The starting design was an 86-residue minibinder that laid two helices against an archaeal archease domain-containing protein. All the complexes described here were modelled, and the binding outcomes were predicted from them, not measured.

Target: MRKTNMKNQYTFLDHTADVLFQATAKTIEELFRQAGLATFATMTDLETVGTTEKRKFTITANTIEYLLFDFLDELLMFKDSEILFFSDFKINIQKTEEEKFQLNAVCFGEPVTEGKHDRKLDVKAITLHLFEVKEVKDGWSCQVLLDI

Starting binder: MLEKMIKDLQKVLSALDEQARALKDRSADTFKKFVEAKKKYPGSPVVEKAVDDYLAGYKEANSKLTGQQFAVFEAIKKLEAELAAQ

In silico complex, binder last:
Amino acid sequence: MRKTNMKNQYTFLDHTADVLFQATAKTIEELFRQAGLATFATMTDLETVGTTEKRKFTITANTIEYLLFDFLDELLMFKDSEILFFSDFKINIQKTEEEKFQLNAVCFGEPVTEGKHDRKLDVKAITLHLFEVKEVKDGWSCQVLLDI
Amino acid sequence: MLEKMIKDLQKVLSALDEQARALKDRSADTFKKFVEAKKKYPGSPVVEKAVDDYLAGYKEANSKLTGQQFAVFEAIKKLEAELAAQ
């Protein structure tokens, strides 16, 4: 009867002008991790990005969709304001007493370095076009369109 | 009627997306200049404060715009749910 086993992964989908990805995961925290990885995989080869720097932040939002959007948007803020690429994340998400969601993130990466990191596509913004986060059987799914 | 409302709100969301992109484009240019200043004057408390003050202002403006984007996005989702229930 049970035939599917949700995978923790992201996949790029066809789109004419921007970069669309889908991610799936067994937990909401891993879904966010996969979405962060997809965002930076758009911009560089993740395997070339070391983990010598870390950045921490906390965000709160009324919905999981808002929380994911703000999470990805905060990552872009670090990329632009500190010229960093991230290659891994540790994420905790909890529901507060006010029925909001709080995310604590530790992001691992390093400064963007010419000659070490191939630059692919720069992600300019996270968009709400085609944006979706769904709880599904045995896990979570999201879809995000990245403005390049 | 619901389909027309959804389409009209999608145009509003697209206009807000353009505003969000414009804000990010301007701030990316300014961040680049601040990164250059930090390299030239490493450890300067005056430069660090200027960077921190700009970042705080950017976060405030971006949060307000994001809130507007989500208000429209949520309205569209509500109308889509109403349409599916017909």

On the binder's first helix, Leu13 rested against target Leu128, while Arg21 and Lys24 formed salt bridges with target Asp147 and Asp73, respectively. Farther along, binder Phe31 and Val35 covered target Asp80, Ser81 and Ile83. The second helix ran from target Met77 past Tyr66 and Phe69 to Glu65, and also reached the target loop bearing Leu128 and Phe131. Each variant was made by mutating the template, meaning the best binder so far.

The first variant combined Val35→Trp, Ser63→Phe and Gln69→Phe. The valine had leaned on target Ile83, the serine had grazed target Tyr66, and the glutamine had grazed target Phe69 and Leu128. Predicted affinity fell sharply. The binder could not be placed reliably, so no contacts explained the loss, though three added aromatic side chains may have been too bulky.

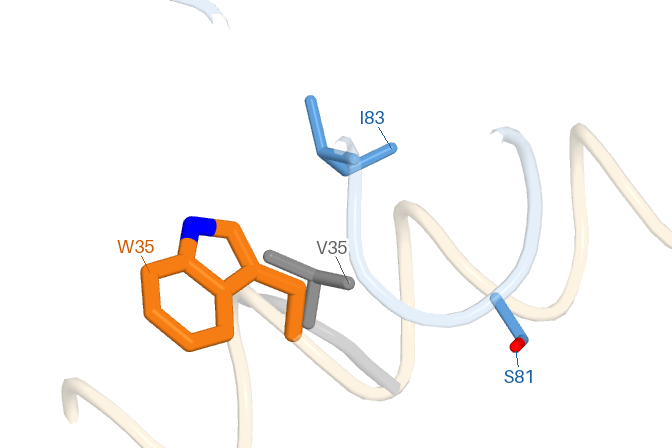
Val35→Trp overlaid on the earlier pose near target Ser81 and Ile83, with the old side chain gray, the new one orange and target residues blue. Throughout, dashed lines are the polar contacts of just the one model drawn; only those that persist from model to model count as bonds in the text.

Glu3→Lys reversed a charge at a first-helix position with no lasting target contact. It left the modelled hold looser than the template's. The lysine found no partner either. Binder Arg21 now sat near the similarly charged target Lys124, but the link to so distant a mutation was unclear.

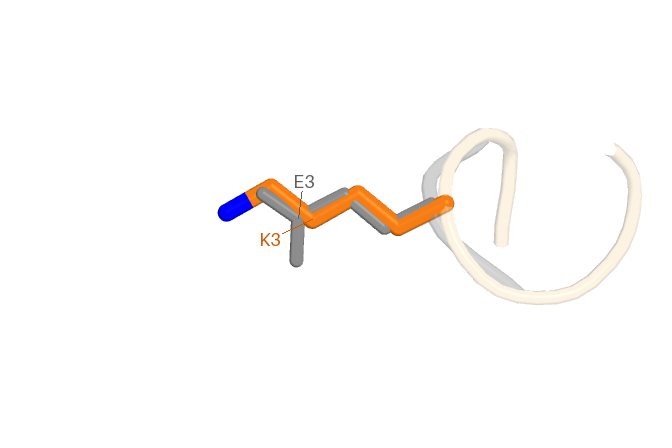
Glu3→Lys, with no target residue near enough to draw.

Next came Lys24→Gly, Val35→Thr and Phe73→Val. On the target, the lysine had touched Asp73 and Ala125, the valine Ile83, and the phenylalanine Leu128 and Phe131. Incorporating them greatly reduced computed affinity. Glycine and threonine made only glancing contacts, and the new valine reached target Leu128 alone. Losing a salt bridge along with nonpolar packing probably outweighed the contacts gained elsewhere.

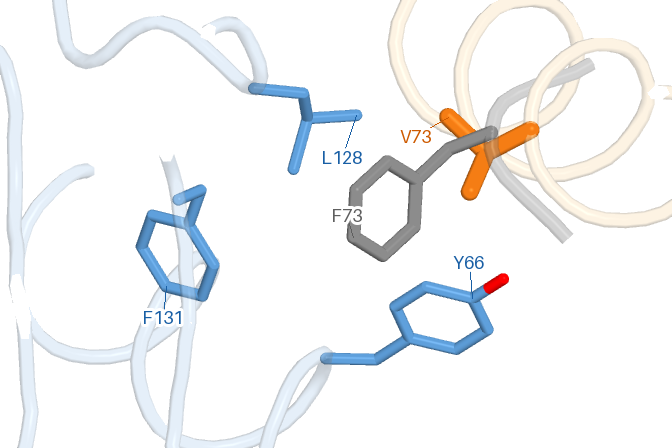
Phe73→Val beside target Tyr66, Leu128 and Phe131.

Asn62→Ser shortened a second-helix residue that had hydrogen-bonded to target Asp73. The prediction was a looser binder. Serine only brushed the aspartate, presumably for lack of reach, although that did not establish the missing bond as the cause.

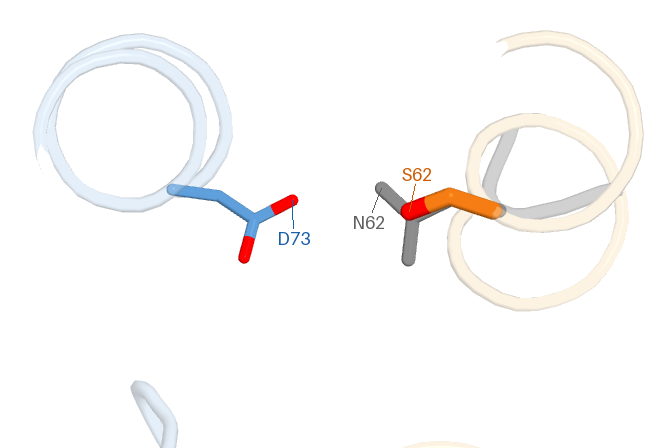
Asn62→Ser beside target Asp73.

Phe73→Ser, Glu74→Leu and Lys77→Arg lay late in the second helix. The ring had covered target Leu128 and Phe131, the glutamate had sat near the like charge of target Glu65, and the lysine had paired with that same acid. With these installed, the binder was predicted to be far inferior. Arginine kept the salt bridge and bonded to the backbone of target Phe131, but serine scarcely reached the loop and leucine had no steady partner. Loss of the ring was a plausible cause.

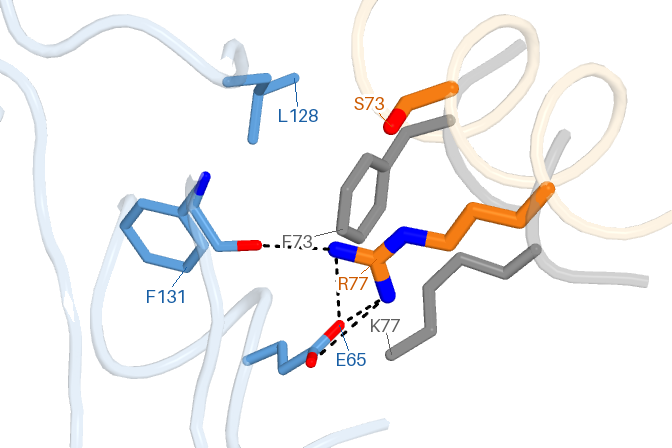
Lys77→Arg and Phe73→Ser with target Glu65, Leu128 and Phe131.

Ala28→Leu, at a position without steady contact, accompanied Phe73→Met and Lys77→Glu, which replaced the partners of target Leu128, Phe131 and Glu65. Expected affinity dropped steeply. No dependable pose emerged, so repulsion between the new glutamate and target Glu65 remained only a chemical guess.

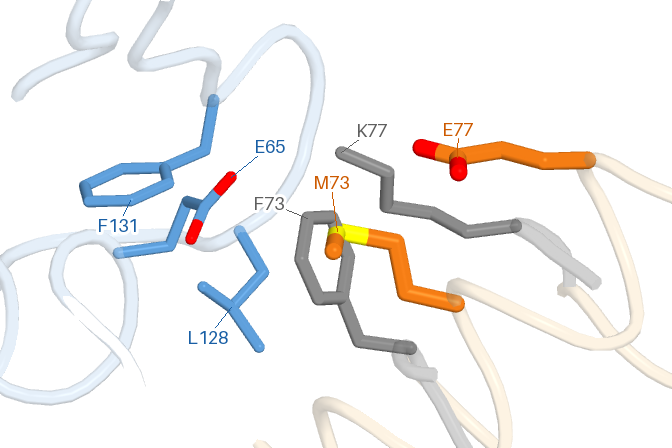
Phe73→Met and Lys77→Glu with target Glu65, Leu128 and Phe131.

Asn62→Gly removed the side chain that had bonded to target Asp73. It left the predicted hold about as it was, and the template was kept. Glycine made no steady contact, while binder Ser14 and Asp17 gained hydrogen bonds to target His129. These may have compensated, and the comparison with serine suggested that the asparagine's bond was not indispensable.

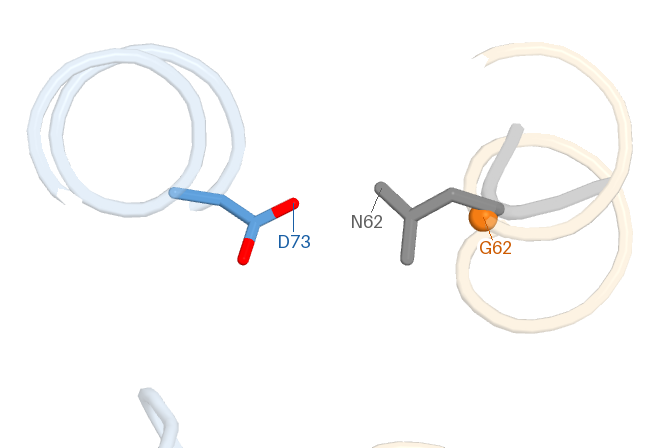
Asn62→Gly beside target Asp73.

Tyr58→Phe took the hydroxyl off a second-helix ring lying against target Met77. In the model, this made a looser binder. The ring still met the methionine, so the contacts did not explain the preference for tyrosine.

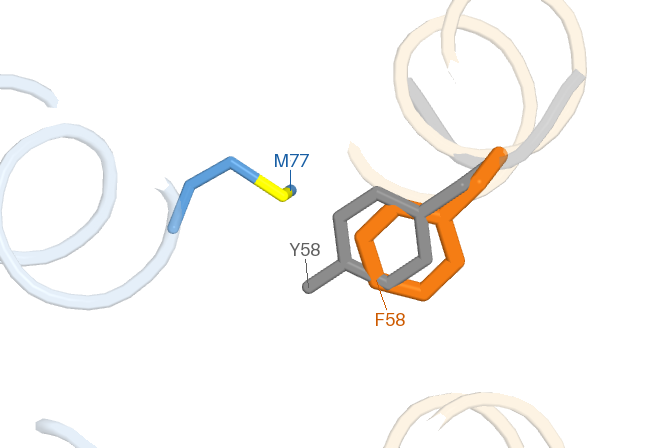
Tyr58→Phe beside target Met77.

Ser14→Thr, Arg21→His and Asp25→Glu all fell on the first helix. Only the arginine had made steady contacts, with target Lys124 and Asp147. Together they gave a binder predicted to be superior, and it became the template. Threonine hydrogen-bonded to target His129, histidine lay against target Lys124 and bonded to target Asp147, and glutamate formed a salt bridge with that lysine. Binder Leu13 and Asp17 also engaged target His129. Glutamate's longer reach and less positive charge beside the lysine probably helped, though no mutation could be credited alone.

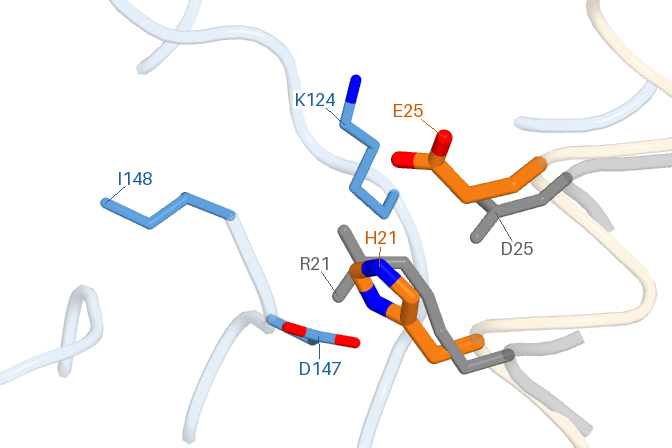
Arg21→His and Asp25→Glu with target Lys124, Asp147 and Ile148.

Ala28→Tyr enlarged a residue that, in this template, nestled against target Asp80. Computed affinity decreased sharply. Tyrosine hardly touched the aspartate, suggesting that a spot suited to a methyl group could not accommodate a ring.

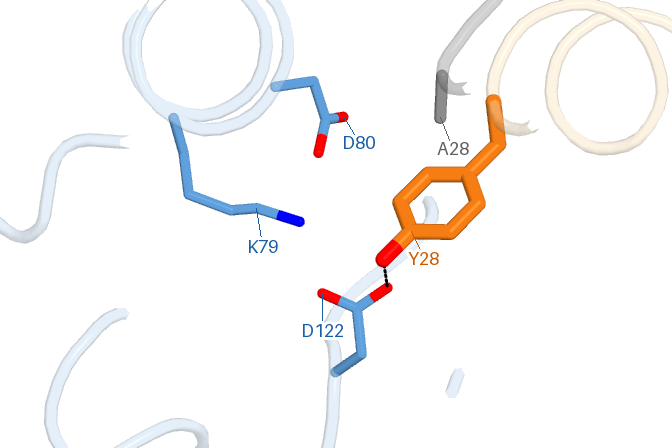
Ala28→Tyr near target Lys79, Asp80 and Asp122.

His21→Glu, Gln69→Met and Phe70→Val followed. On the target, the histidine had engaged Lys124 and Asp147, the glutamine had skimmed Phe69 and Leu128, and the phenylalanine had spanned Glu65, Tyr66, Phe69 and Leu128. The modelled hold loosened. Methionine settled on target Phe69, and valine retained only target Tyr66 and Phe69. Glutamate paired with target Lys124 but approached target Asp147, so repulsion may have contributed.

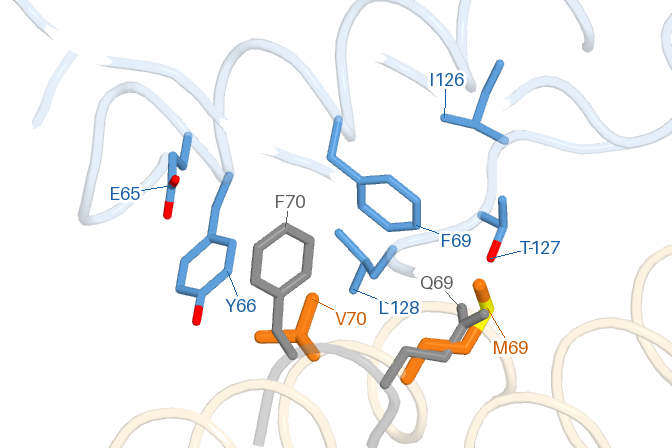
Phe70→Val and Gln69→Met near target Glu65, Tyr66, Phe69 and Leu128.

Another variant carried Gln10→Phe, Lys59→Arg and Gln69→Asp. The first glutamine had grazed target His129, the lysine had rested on target Met77, and the second glutamine had grazed target Phe69 and Leu128. Incorporating these cut predicted affinity severely. Phenylalanine met target His129 and arginine paired with target Glu74, but the first helix lost packing along target Lys124, Ala125 and Thr127. That loss, or an acid near nonpolar side chains, may have been costly.

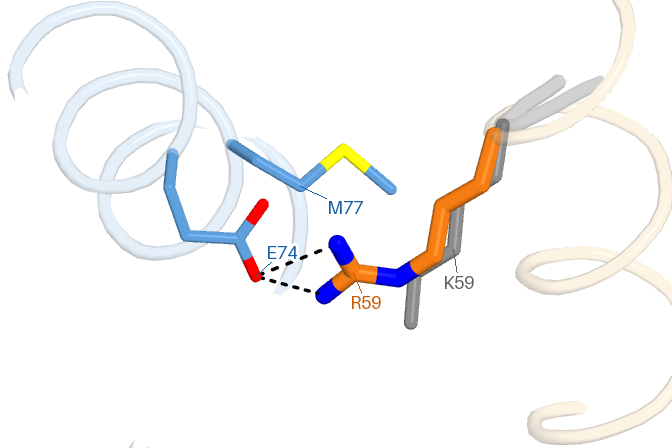
Lys59→Arg with target Glu74 and Met77.

Glu25→Gly, Thr66→Val and Phe73→Leu altered three patches. The glutamate had paired with target Lys124, the threonine had touched target Tyr66 and Phe69, and the ring had covered target Leu128 and Phe131. The computed result was a much looser binder. Valine preserved threonine's contacts, but glycine lost the salt bridge, leucine missed target Phe131, and hydrogen bonds to target His129 disappeared. The losses probably added up, and glycine may also have destabilized the helix.

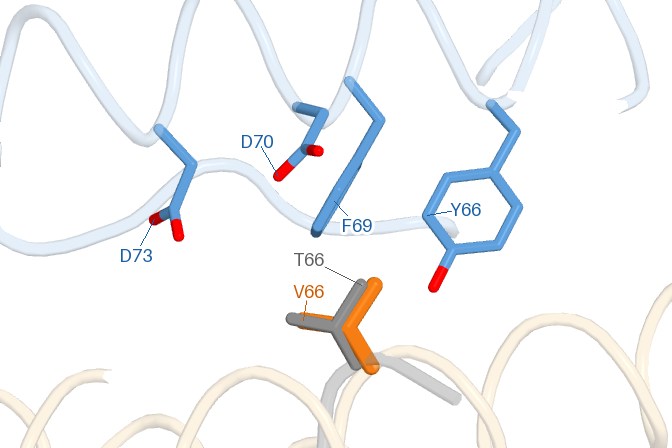
Thr66→Val among target Tyr66, Phe69, Asp70 and Asp73.

His21→Trp, Lys24→Ile and Glu74→Leu replaced three polar residues. The histidine had bonded to target Asp147, the lysine had paired with target Asp73, and the glutamate had just reached target Thr63. With them installed, the binder was expected to be markedly inferior. Tryptophan lay on target Lys124 without the hydrogen bond, isoleucine made only faint contacts, and leucine none that lasted. Nonpolar groups apparently served these target acids poorly.

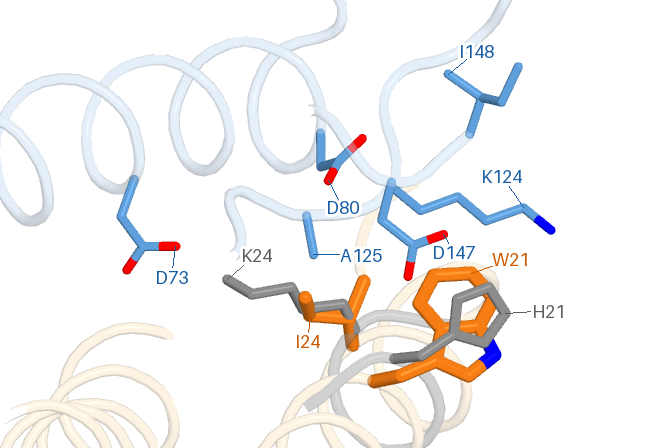
Lys24→Ile and His21→Trp near target Asp73, Asp80, Lys124 and Asp147.

Phe70→Lys put a flexible, charged side chain where a ring had spanned target Glu65, Tyr66, Phe69 and Leu128. Predicted affinity increased, and this variant became the template. Lysine still lay against target Tyr66 and Phe69, adding a backbone hydrogen bond with that tyrosine and a salt bridge to target Asp70. Its hydrocarbon stem likely preserved enough packing while its amine exploited an acid that a ring could not pair with.

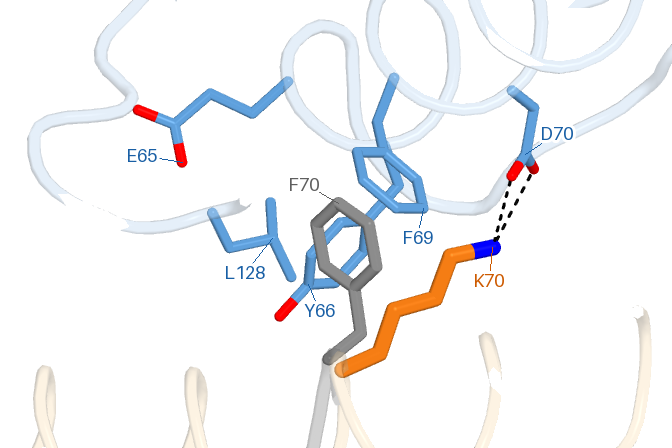
Phe70→Lys among target Glu65, Tyr66, Phe69, Asp70 and Leu128.

Leu13→Phe, Lys32→Gln and Lys70→Phe came next. The leucine had touched target Leu128 and His129, binder Lys32 had reached target Ile83, and binder Lys70 had paired with target Asp70. They left the computed hold far looser. Binder Phe13 kept only target Leu128, glutamine lost contact, and the restored ring packed without a salt bridge. Binder Thr14 also lost its bonds to target His129, so disruption at the loop probably compounded the reversion.

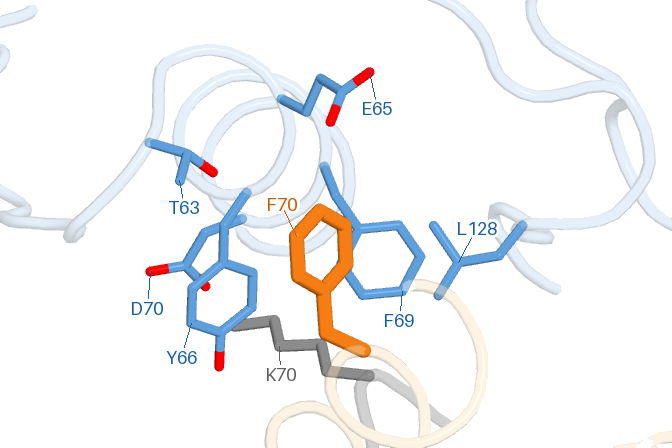
Lys70→Phe near target Glu65, Tyr66, Phe69, Asp70 and Leu128.

Phe31→Asn, Val35→His and Glu74→Tyr were then combined. On the target, the ring had covered Asp80 and Ser81, the valine had met Glu82 and Ile83, and the glutamate had bonded to Tyr66. Incorporating them reduced modelled affinity. Asparagine and histidine kept those neighbors, the former adding a bond to the backbone of target Asp80. However, the new tyrosine only skimmed target Tyr66, and binder Lys77 lost its salt bridge, which together may have explained the decline.

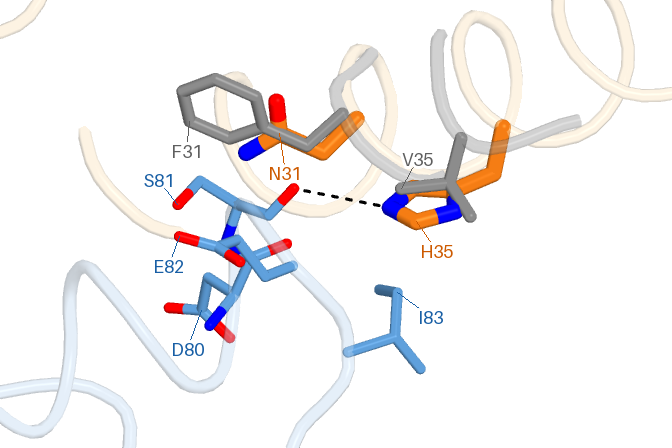
Val35→His and Phe31→Asn with target Asp80, Ser81, Glu82 and Ile83.

Gln69→Met, now alone, changed a residue at the fringe of target Phe69, Ile126 and Leu128. The binder was predicted to be neither appreciably tighter nor looser, and the template stayed. Methionine touched the same residues just as lightly, presumably burying little extra surface.

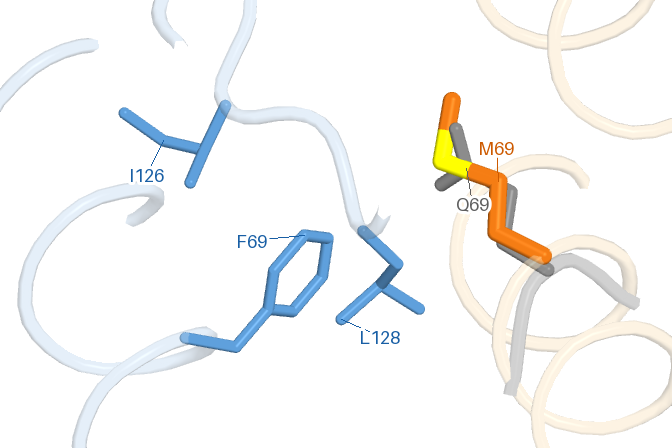
Gln69→Met near target Phe69, Ile126 and Leu128.

His21→Lys, Lys24→Thr and Lys70→Phe involved both helices. The first two positions had lain against target Lys124, the histidine also bonding to target Asp147, while the third had paired with target Asp70. With these installed, the predicted binder was far inferior. The new lysine paired with target Asp147 and bonded to the backbone of target Ile148, but threonine made little contact. Binder positions 25 and 70 both lost salt bridges, probably outweighing those gains and the ring's recovered packing.

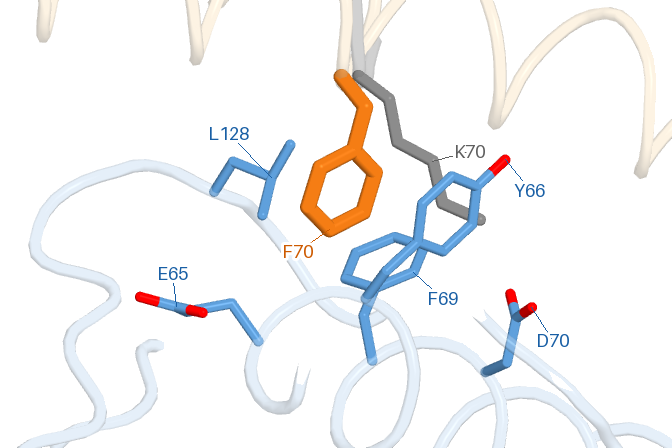
Lys70→Phe among target Glu65, Tyr66, Phe69, Asp70 and Leu128.

The best design overall carried Ser14→Thr, Arg21→His, Asp25→Glu and Phe70→Lys. It was predicted to bind far better than the starting design, with a confidently modelled interface.

Final binder: MLEKMIKDLQKVLTALDEQAHALKERSADTFKKFVEAKKKYPGSPVVEKAVDDYLAGYKEANSKLTGQQKAVFEAIKKLEAELAAQ

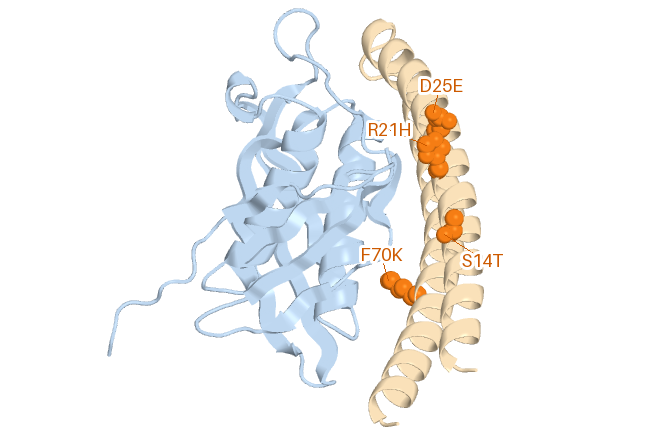
The final complex, with the target pale blue, the binder pale orange and the side chains changed from the start as orange spheres.

Against this target, the predictions favored polar partners for its charged residues, set among preserved nonpolar contacts. On the first helix, that meant Thr14 and Asp17 hydrogen-bonding to target His129, His21 bonding to target Asp147, and Glu25 pairing with target Lys124, although the three mutations there were supported only as a group. Binder Leu13, Phe31 and Val35 supplied packing on either side. On the second helix, the clearest preferences were tyrosine at 58, against target Met77, and lysine at 70, long enough to cross target Tyr66 and Phe69 and reach target Asp70. Binder Glu74 and Lys77 added polar links to target Tyr66 and Glu65.

The predictions also favored keeping binder Lys24 and the aromatic Phe73, since every variant replacing either fared much worse, though always alongside other mutations. They tolerated glycine at binder position 62 and methionine at 69, but argued against bulk at 28, serine at 62, lysine at 3, and trading polar partners of the target's acids for nonpolar side chains.